# Design review: a minibinder for a DUF892 family protein

The target is a DUF892 family protein from Mucilaginibacter.

Target sequence: MTQPSKQTLSDDSLRTVFVEQLTILYNAKTNLIENLPRLVEQCTFQNLKSALREDLEDSKTQMATLKEIFKLMAASWETEKCLGVDAMIREALQQVSYKQDNHYESDMSILFYLSAIQNMQVGACKILHLLAKKIAYQPYAQLVLECLDISRDNSKLIQYVAGEYFDIAPDA

Starting binder sequence: GLPTQRELLHAARRFFDRYPDVTDDPDEVVEAFLRVYPEHAHHDLSFIKDLLAYVQAEWRAARA

Here is the predicted structure of the unmutated complex.
């Protein structure tokens, strides 16, 4: 029995995977935009509240960029559930509701769930960026990179807000 | 409008690229930064100080 050989993915398969993952990311952004205002309202730590307000506006910018990618590909996006991100957002809202009388625990829940969601988006955008470069169409790669840069920055800002909230100096 | 936290982050990165020999003293770093980028003075000062410390540490790690 011979060992399996490495196969090069076809351009049709690469495009299919790219569109699928863009659709998942787009639907995740839709869910965030719908639910971030509630998290902002419940949030008491002002630097976290400001970070969430900025994340809301950045999510709208990223969604506009994703729409542009779909137009350039002459592809349509479909409403599909992004079960992982939807579940994390639902859990964040539930924890905030359960902890409405303990604002510090509520803010902690927001920090943990939003950090996870942002890093999930960073991971998705990193793979999408590599895939866009493999397809060899630079406008897709540049637009994905713009989305990645925003998510990477917002992931860092949530981390910095958490560090301030805990009063912990950064590691050298 | 007023500069965002993300714009502050980018300004901090540019600041350390331009002034790589700036001190480790967080109070002196904040003062020097706000002399170059006074528009960011509206942010909470302790947040600016912590953000600058985090960015400086990451900047140094990238050069190691």
């Amino acid at each position: 029995m011979t060992q399996p050989s490495k196969q090069t993915l076809s351009d049709d398969s690469l495009r299919t995977v790219f569109v699928e993952q863009l659709t998942i990311l787009y639907n995740a952004k839709t869910n965030l935009i719908e639910n971030l205002p509630r998290l902002v309202e419940q949030c008491t730590f002002q630097n976290l509240k400001s970070a969430l307000r900025e994340d809301l506006e950045d999510s709208k910018t990223q969604m506009a960029t994703l729409k542009e990618i779909f137009k350039l590909m002459a592809a349509s996006w479909e409403t599909e559930k992004c079960l992982g991100v939807d579940a994390m957002i639902r859990e964040a809202l539930q924890q905030v509701s359960y902890k409405q009388d303990n604002h510090y625990e509520s803010d902690m829940s927001i920090l943990f769930y939003l950090s996870a969601i942002q890093n999930m988006q960073v991971g998705a955008c990193k793979i999408l960026h590599l895939l866009a470069k493999k397809i060899a169409y630079q406008p897709y790669a540049q637009l994905v990179l713009e989305c990645l840069d925003i998510s990477r920055d917002n992931s860092k800002l949530i981390q910095y807000v958490a560090g301030e909230y805990f009063d912990i100096a950064p590691d050298a | 409008g007023l500069p965002t936290q993300r714009e502050l982050l980018h300004a901090a990165r540019r600041f350390f690229d331009r002034y790589p020999d700036v001190t480790d003293d967080p109070d002196e770093v904040v003062e020097a930064f706000l002399r170059v980028y006074p528009e960011h003075a509206h942010h909470d000062l302790s947040f600016i100080k912590d953000l600058l410390a985090y960015v400086q540490a990451e900047w140094r790690a990238a050069r190691a």

All structures and binding effects here are computed from modelled interfaces, and none is measured.

## Helix 3 and the surrounding binder surface

Variant 1 is p.Ala53Met, in the binder's helix 3, where alanine rests against target Pro170. Once the change is made, the binder is predicted to grip about as tightly as the starting design. Methionine meets the same proline, so its extra length seems to add little here. The change is set aside.

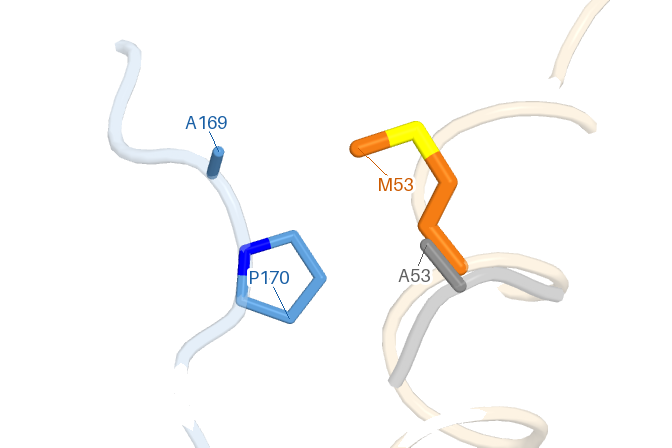
The p.Ala53Met site beside target Ala169 and Pro170, with the old side chain gray, the new one orange and target residues blue. Only one of the repeated predictions is pictured each time, with dashes for its possible hydrogen bonds; the text counts only contacts that most of the models share.

Variant 2 is p.Arg18Glu/p.Ser46Thr/p.Ala61Glu. Binder Ser46 grazes target Glu164, while the other two positions have no lasting target contact. After these changes, predicted binding is much as before. Threonine only grazes Glu164 too, and neither new glutamate engages the target. None is kept.

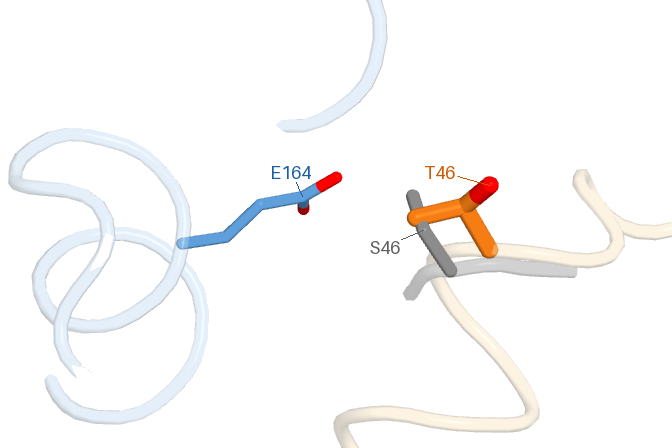
The p.Ser46Thr change beside target Glu164.

Variant 3, p.Arg63Asn, replaces a helix 3 arginine that lies clear of the target. Once it is introduced, the modelled interaction is essentially unaltered. Asparagine finds no partner either, and arginine stays.

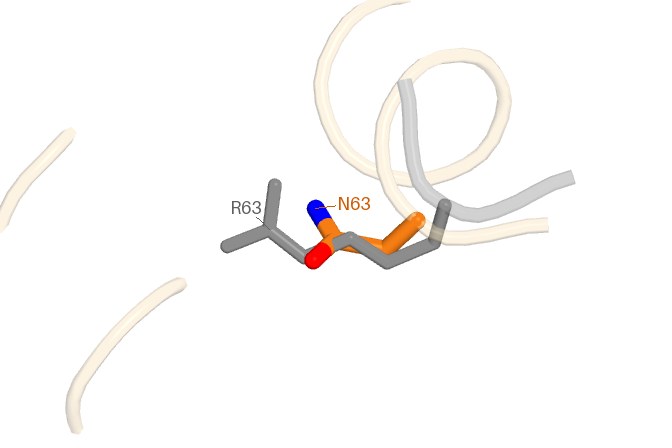
The p.Arg63Asn change, with no target residue near enough to draw.

Variant 4 is p.Tyr54Trp. This helix 3 tyrosine lies against target Tyr160, Gly163 and Pro170 and hydrogen-bonds to the backbone of target Ile168. With the change made, the binder is expected to grip more tightly than the best design so far. Tryptophan keeps Tyr160 and Pro170 but gives up Gly163 and the hydrogen bond. Its broader ring may cover those two side chains better, though the contacts alone do not explain the gain. Trp54 is carried forward.

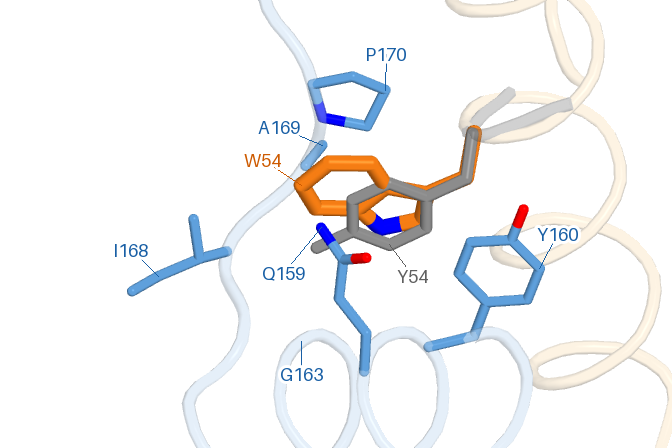
The p.Tyr54Trp change among target Tyr160, Gly163, Ile168 and Pro170.

Variant 5, p.Trp54Leu, replaces that ring on target Tyr160 and Pro170. After this change, the binder is predicted to bind more loosely. Leucine reaches both residues and target Ala169, but binder Ala53 and Ala57 lose Pro170, and binder Glu58 no longer leans on Tyr160. A flat aromatic ring probably seats this stretch of helix better than a short, branched chain. Trp54 stays.

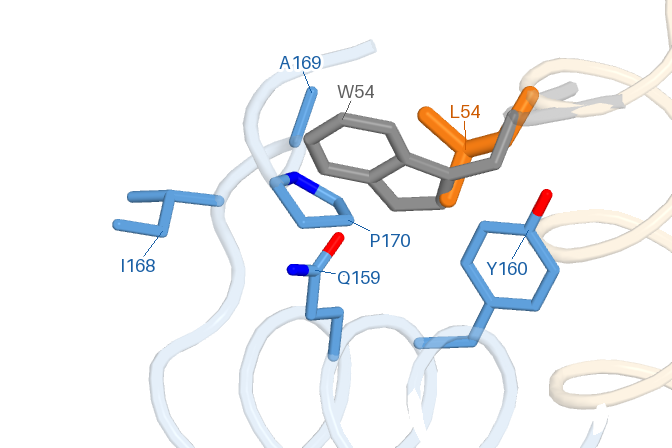
The p.Trp54Leu change near target Tyr160, Ala169 and Pro170.

Variant 6 is p.Ala32Glu, at a helix 2 position with no stable target contact. Once it is introduced, the computed interaction holds at about the same strength. The glutamate stays out of the interface, and a backbone hydrogen bond appears between binder Phe47 and target Glu164 without evident benefit. The change is dropped.

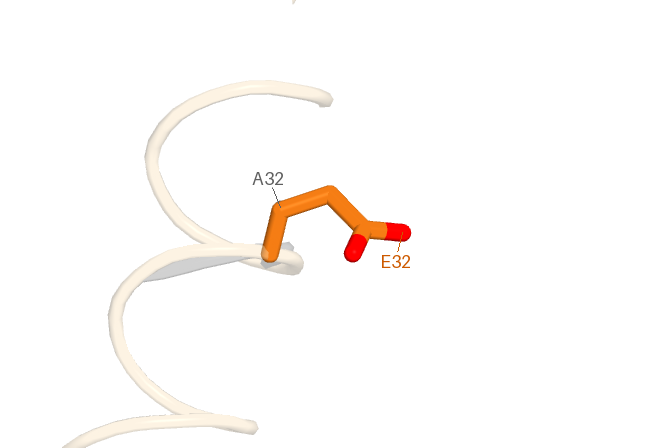
The p.Ala32Glu change, with no target residue within drawing range.

Variant 7, p.Asp50Tyr, replaces a helix 3 aspartate whose negative charge sits close to that of target Glu164. Once it is made, the binder is predicted to grip far more tightly than the best design so far. Tyrosine spreads across target Gly163, Glu164, Asp167 and Ile168, hydrogen-bonding to Asp167. Binder Trp54 gains a hydrogen bond to the Ile168 backbone, while binder Phe47 shifts its packing from Glu164 to target Tyr160 and forms a backbone hydrogen bond with Glu164. Relief of repulsion and added packing probably both contribute. Tyr50 is carried forward.

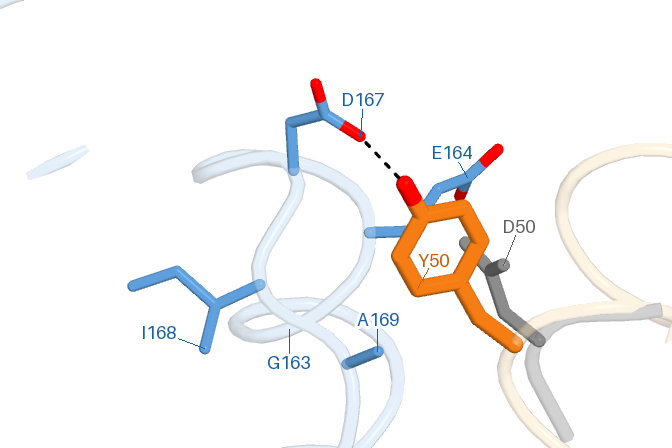
The p.Asp50Tyr change against target Gly163, Glu164, Asp167 and Ile168.

## The face toward target Leu157 and Tyr160, and nearby positions

Variant 8 is p.Asp44Gln/p.Leu51Trp/p.Ala57Leu. Asp44, in a binder loop, hydrogen-bonds to target Asn47 and lies near target Glu164. Binder Leu51 and Ala57 touch target Tyr160 and Pro170, respectively. After these changes, predicted binding is far looser, and the binder cannot be placed reliably. Larger side chains may crowd a close-fitting face, but no single change can be blamed. All are discarded.

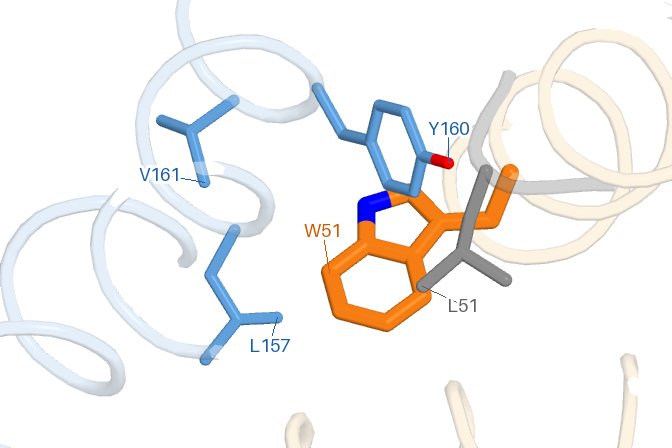
The p.Leu51Trp change near target Leu157, Tyr160 and Val161.

Variant 9, p.Glu7Asp, shortens a helix 1 side chain that has no steady partner on the target. With it introduced, the modelled interaction remains much the same. Aspartate preserves the charge and is equally uninvolved. Glu7 stays.

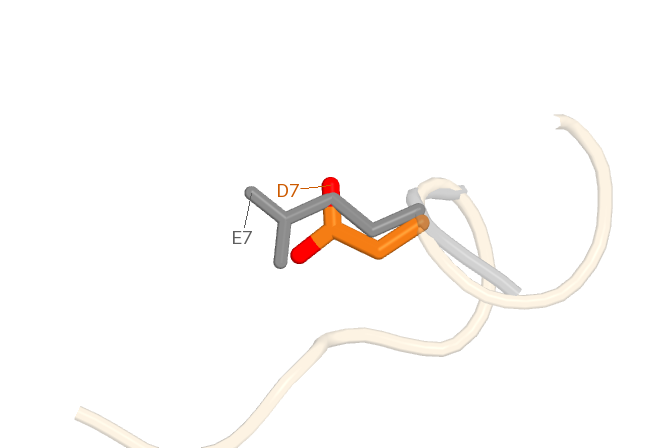
The p.Glu7Asp change, with no target residue close enough to show.

Variant 10 is p.Phe47Asp, in helix 3, where the ring nestles against target Asn47, Tyr160 and Val161. Once it is made, the expected grip is looser than that of the best design so far. Of those partners, aspartate retains only Asn47, and it brings negative charge close to target Glu164. Binder Tyr50 also loses target Ile168. Lost nonpolar packing and added repulsion likely outweigh a new hydrogen bond from binder Gln5 to Asn47. Phe47 stays.

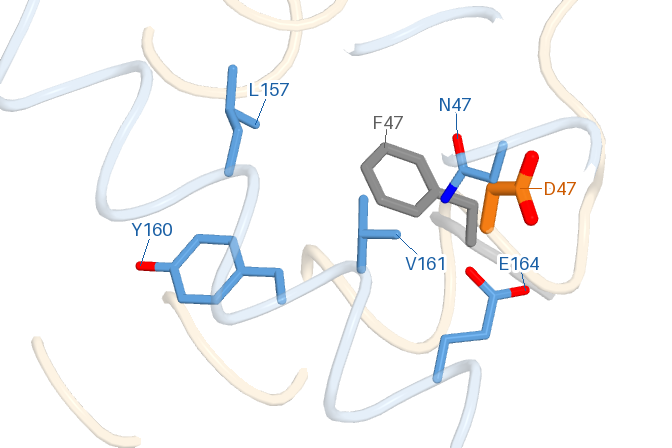
The p.Phe47Asp change among target Asn47, Tyr160, Val161 and Glu164.

Variant 11 is p.Gln5Ile/p.Arg6Phe/p.Trp54Tyr. In helix 1, binder Gln5 hydrogen-bonds to the backbone of target Asn47 and touches target Ser50, Ala51, Glu54 and Leu157. Binder Arg6 forms a salt bridge with target Asp153, and binder Trp54 covers target Tyr160, Ala169 and Pro170. After these changes, the binder is predicted to bind far more loosely, with no dependable placement. Losing the polar anchors of helix 1 is a plausible cause, although this variant does not isolate it. None is kept.

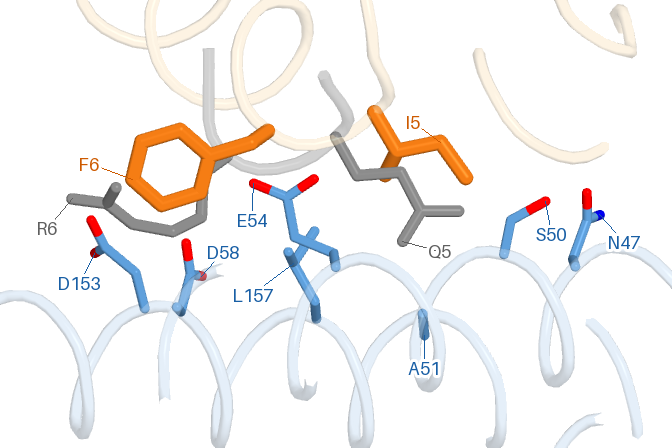
The p.Gln5Ile/p.Arg6Phe changes near target Asn47, Glu54, Asp153 and Leu157.

## The target loop from Asp167 to Pro170

Variant 12 is p.Ala53Met/p.Trp54Tyr/p.Ala61Glu. Binder Ala53 touches target Pro170, binder Trp54 lies across target Tyr160, Ala169 and Pro170, and binder Ala61 has no regular contact. Once these changes are introduced, the predicted interaction strengthens. Met53 reaches both Ala169 and Pro170. Tyr54 trades Ala169 for target Gly163 and preserves the hydrogen bond to the target's Ile168 backbone, while Glu61 remains unengaged. Binder Ser46 settles against target Glu164, whose backbone hydrogen bond with binder Phe47 is lost.

Earlier, methionine alone was neutral and tryptophan outperformed tyrosine. Met53 and Tyr54 may fit the loop better as a pair, or with Tyr50 beside them, but the credit cannot be divided. All three changes are carried forward.

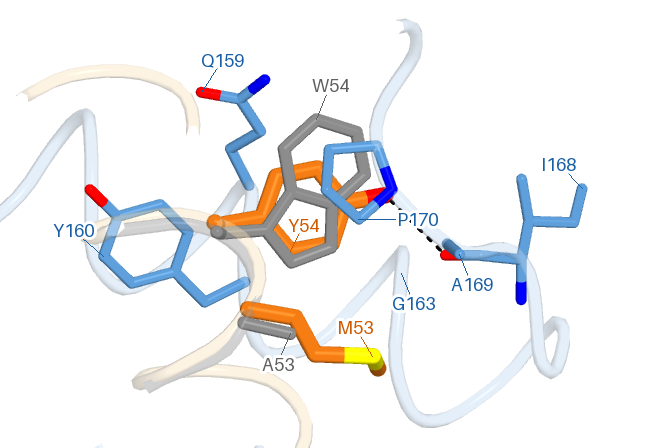
The p.Ala53Met/p.Trp54Tyr changes beside target Tyr160, Gly163, Ile168, Ala169 and Pro170.

Variant 13 is p.Ser46Thr/p.Tyr50Lys/p.Met53Arg. Binder Ser46 hydrogen-bonds to target Glu164, the tyrosine spans target Gly163, Glu164, Asp167 and Ile168, and the methionine meets target Ala169 and Pro170. With these changes made, the modelled grip is far looser than that of the best design so far. Lysine forms a salt bridge with Asp167 but loses Gly163 and Ile168. Arginine keeps only Pro170, threonine merely brushes Glu164, and binder Asp44 loses its hydrogen bond to target Asn47. Complementary charge apparently cannot make up for the combined losses. The set is discarded.

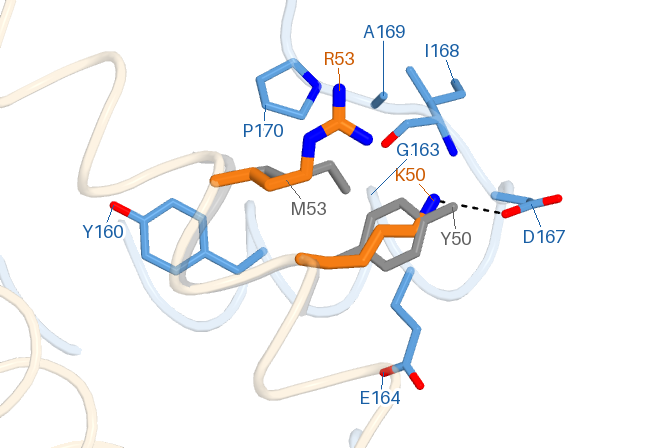
The p.Tyr50Lys/p.Met53Arg changes near target Glu164, Asp167 and Pro170.

## The binder's outer surface

Variant 14, p.Val22Ile, enlarges a binder loop residue outside the interface. After it, the binder is expected to bind as before. Isoleucine likewise makes no lasting target contact and is not kept.

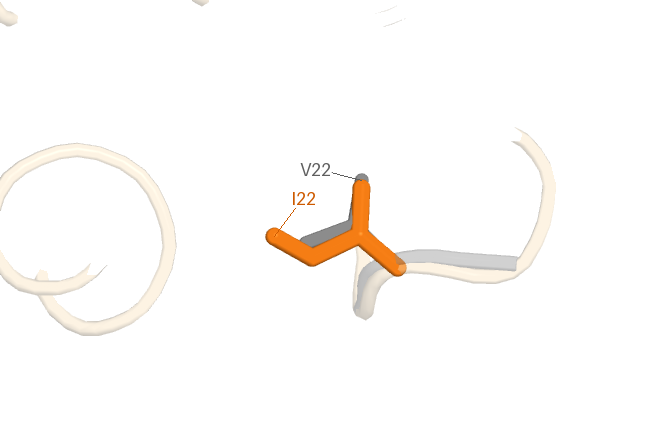
The p.Val22Ile change, with no target residue near enough to appear.

Variant 15 is p.Arg18Glu alone, reversing a helix 1 charge that has no target partner. Once it is introduced, the computed interaction persists largely unaltered. Glutamate is also unpaired, probably too distant for its charge to matter. Arg18 stays.

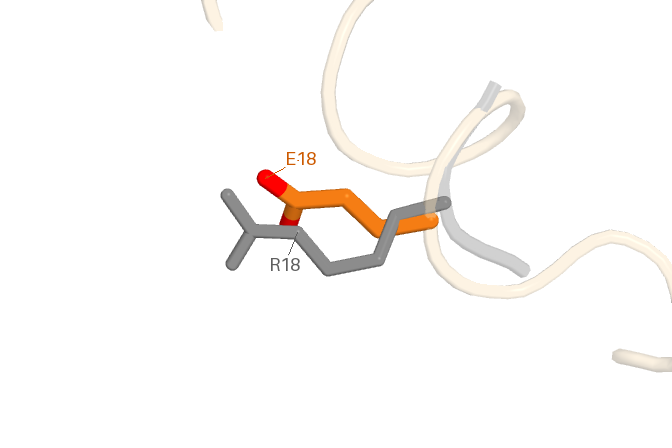
The p.Arg18Glu change, with no target residue in drawing range.

Variant 16 repeats p.Arg63Asn, with the arginine still clear of the target. Once it is made, the predicted grip roughly matches that of the best design so far. Asparagine again picks up no contact and is set aside.

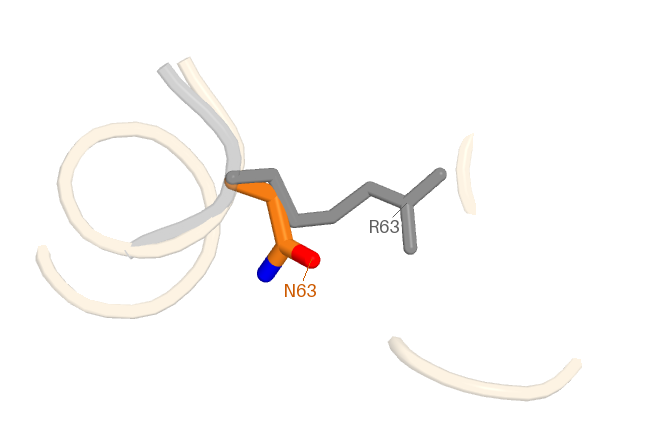
The p.Arg63Asn change, too far from target residues for any to be drawn.

## Helices 1 and 3 along target Asp153 to Tyr160

Variant 17 repeats p.Glu7Asp, at a position still without a stable target contact. After it, modelled binding is about the same. Neither acid engages the target, despite sitting next to binder Arg6, and Glu7 stays.

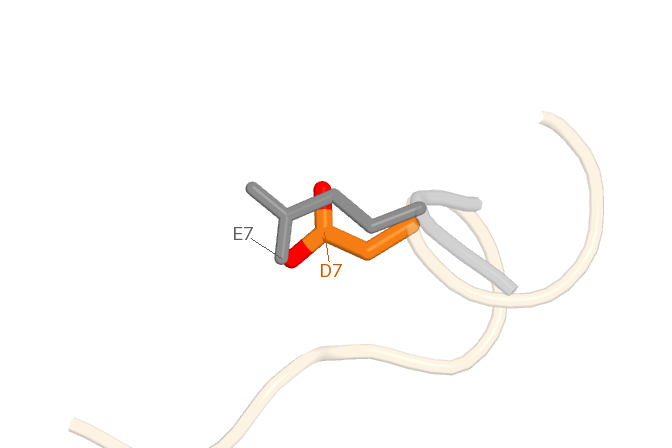
The p.Glu7Asp change, with no target residue near enough to include.

Variant 18, p.Leu9Val, shortens a helix 1 residue resting on target Asp153 and Leu157. Once it is introduced, the predicted interaction weakens. Valine keeps Leu157 but exchanges Asp153 for target Tyr160. Binder Arg6 gains a salt bridge with target Asp58 and binder Tyr54 meets target Gln159, yet these do not compensate. Leucine may fill the space better, and it generally suits helices more than valine does. Leu9 stays.

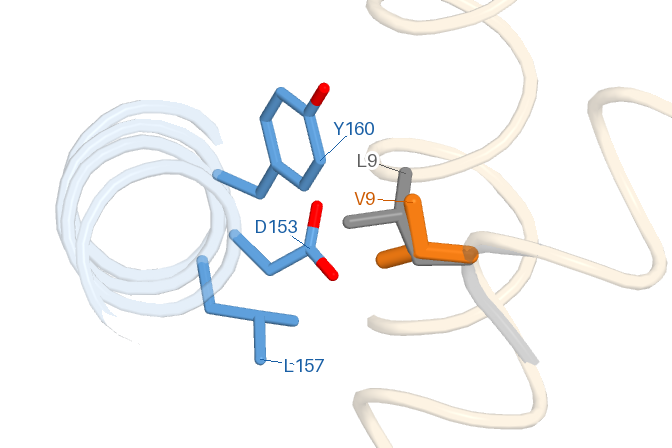
The p.Leu9Val change beside target Asp153, Leu157 and Tyr160.

Variant 19, p.Leu51Ala, trims a helix 3 side chain lying against target Tyr160. Once it is made, the binder is expected to grip more loosely than the best design so far. Alanine scarcely reaches Tyr160, and binder Arg6, Phe47 and Tyr50 lose target Ile150, Tyr160 and Ile168, respectively. Helix 1 gains contacts, including binder Leu9 against Tyr160, but the missing bulk probably unsettles the surrounding packing. Leu51 stays.

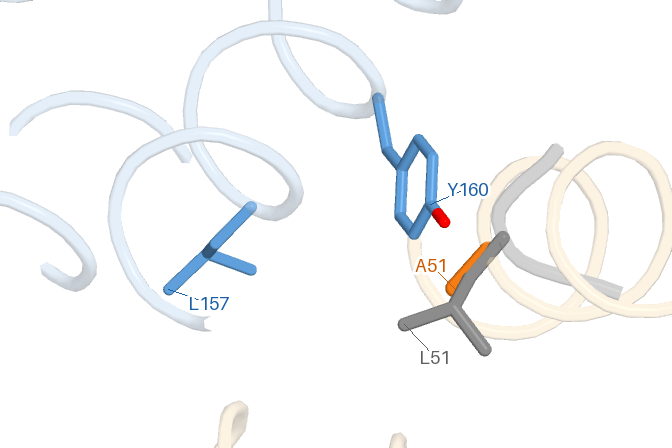
The p.Leu51Ala change beside target Leu157 and Tyr160.

## The whole interface

The best design overall is variant 12, which differs from the start by p.Asp50Tyr/p.Ala53Met/p.Ala61Glu, position 54 having returned to tyrosine. It is predicted to bind far more tightly than the starting design, and its interface is modelled with confidence.

Final binder sequence: GLPTQRELLHAARRFFDRYPDVTDDPDEVVEAFLRVYPEHAHHDLSFIKYLLMYVQAEWREARA

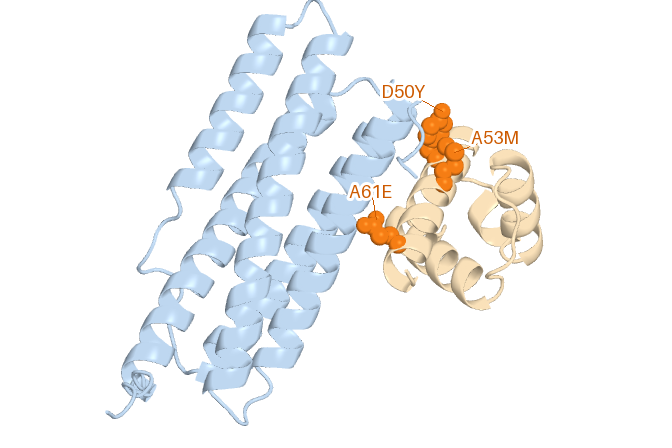
The final complex, with the target pale blue, the binder pale orange and side chains that differ from the start as orange spheres.

The predictions favor a binder whose helix 3 lays aromatic and nonpolar side chains over target Tyr160 and the loop from Asp167 to Pro170. The clearest gain comes from tyrosine at binder position 50, which offers both packing and a hydrogen bond. Binder position 54 favors an aromatic ring, with tryptophan or tyrosine serving in different settings, while Met53 has support only in combination. Binder Phe47, Leu51 and Leu9 supply nonpolar bulk worth preserving. The favored models also retain binder Gln5 against target Glu54, binder Arg6, His10 and Arg13 around target Asp153, and binder Glu58 paired with target Lys156, though none is tested alone.

The predictions disfavor acids at binder positions 47 and 50, close to target Glu164, as well as smaller side chains at 9 and 51 and leucine at 54. Combined changes also suggest caution with extra bulk at 51 and 57, nonpolar replacements at 5 and 6, and positive charge in place of packing at 50 and 53. The changes tried outside the interface leave predicted binding about where it is.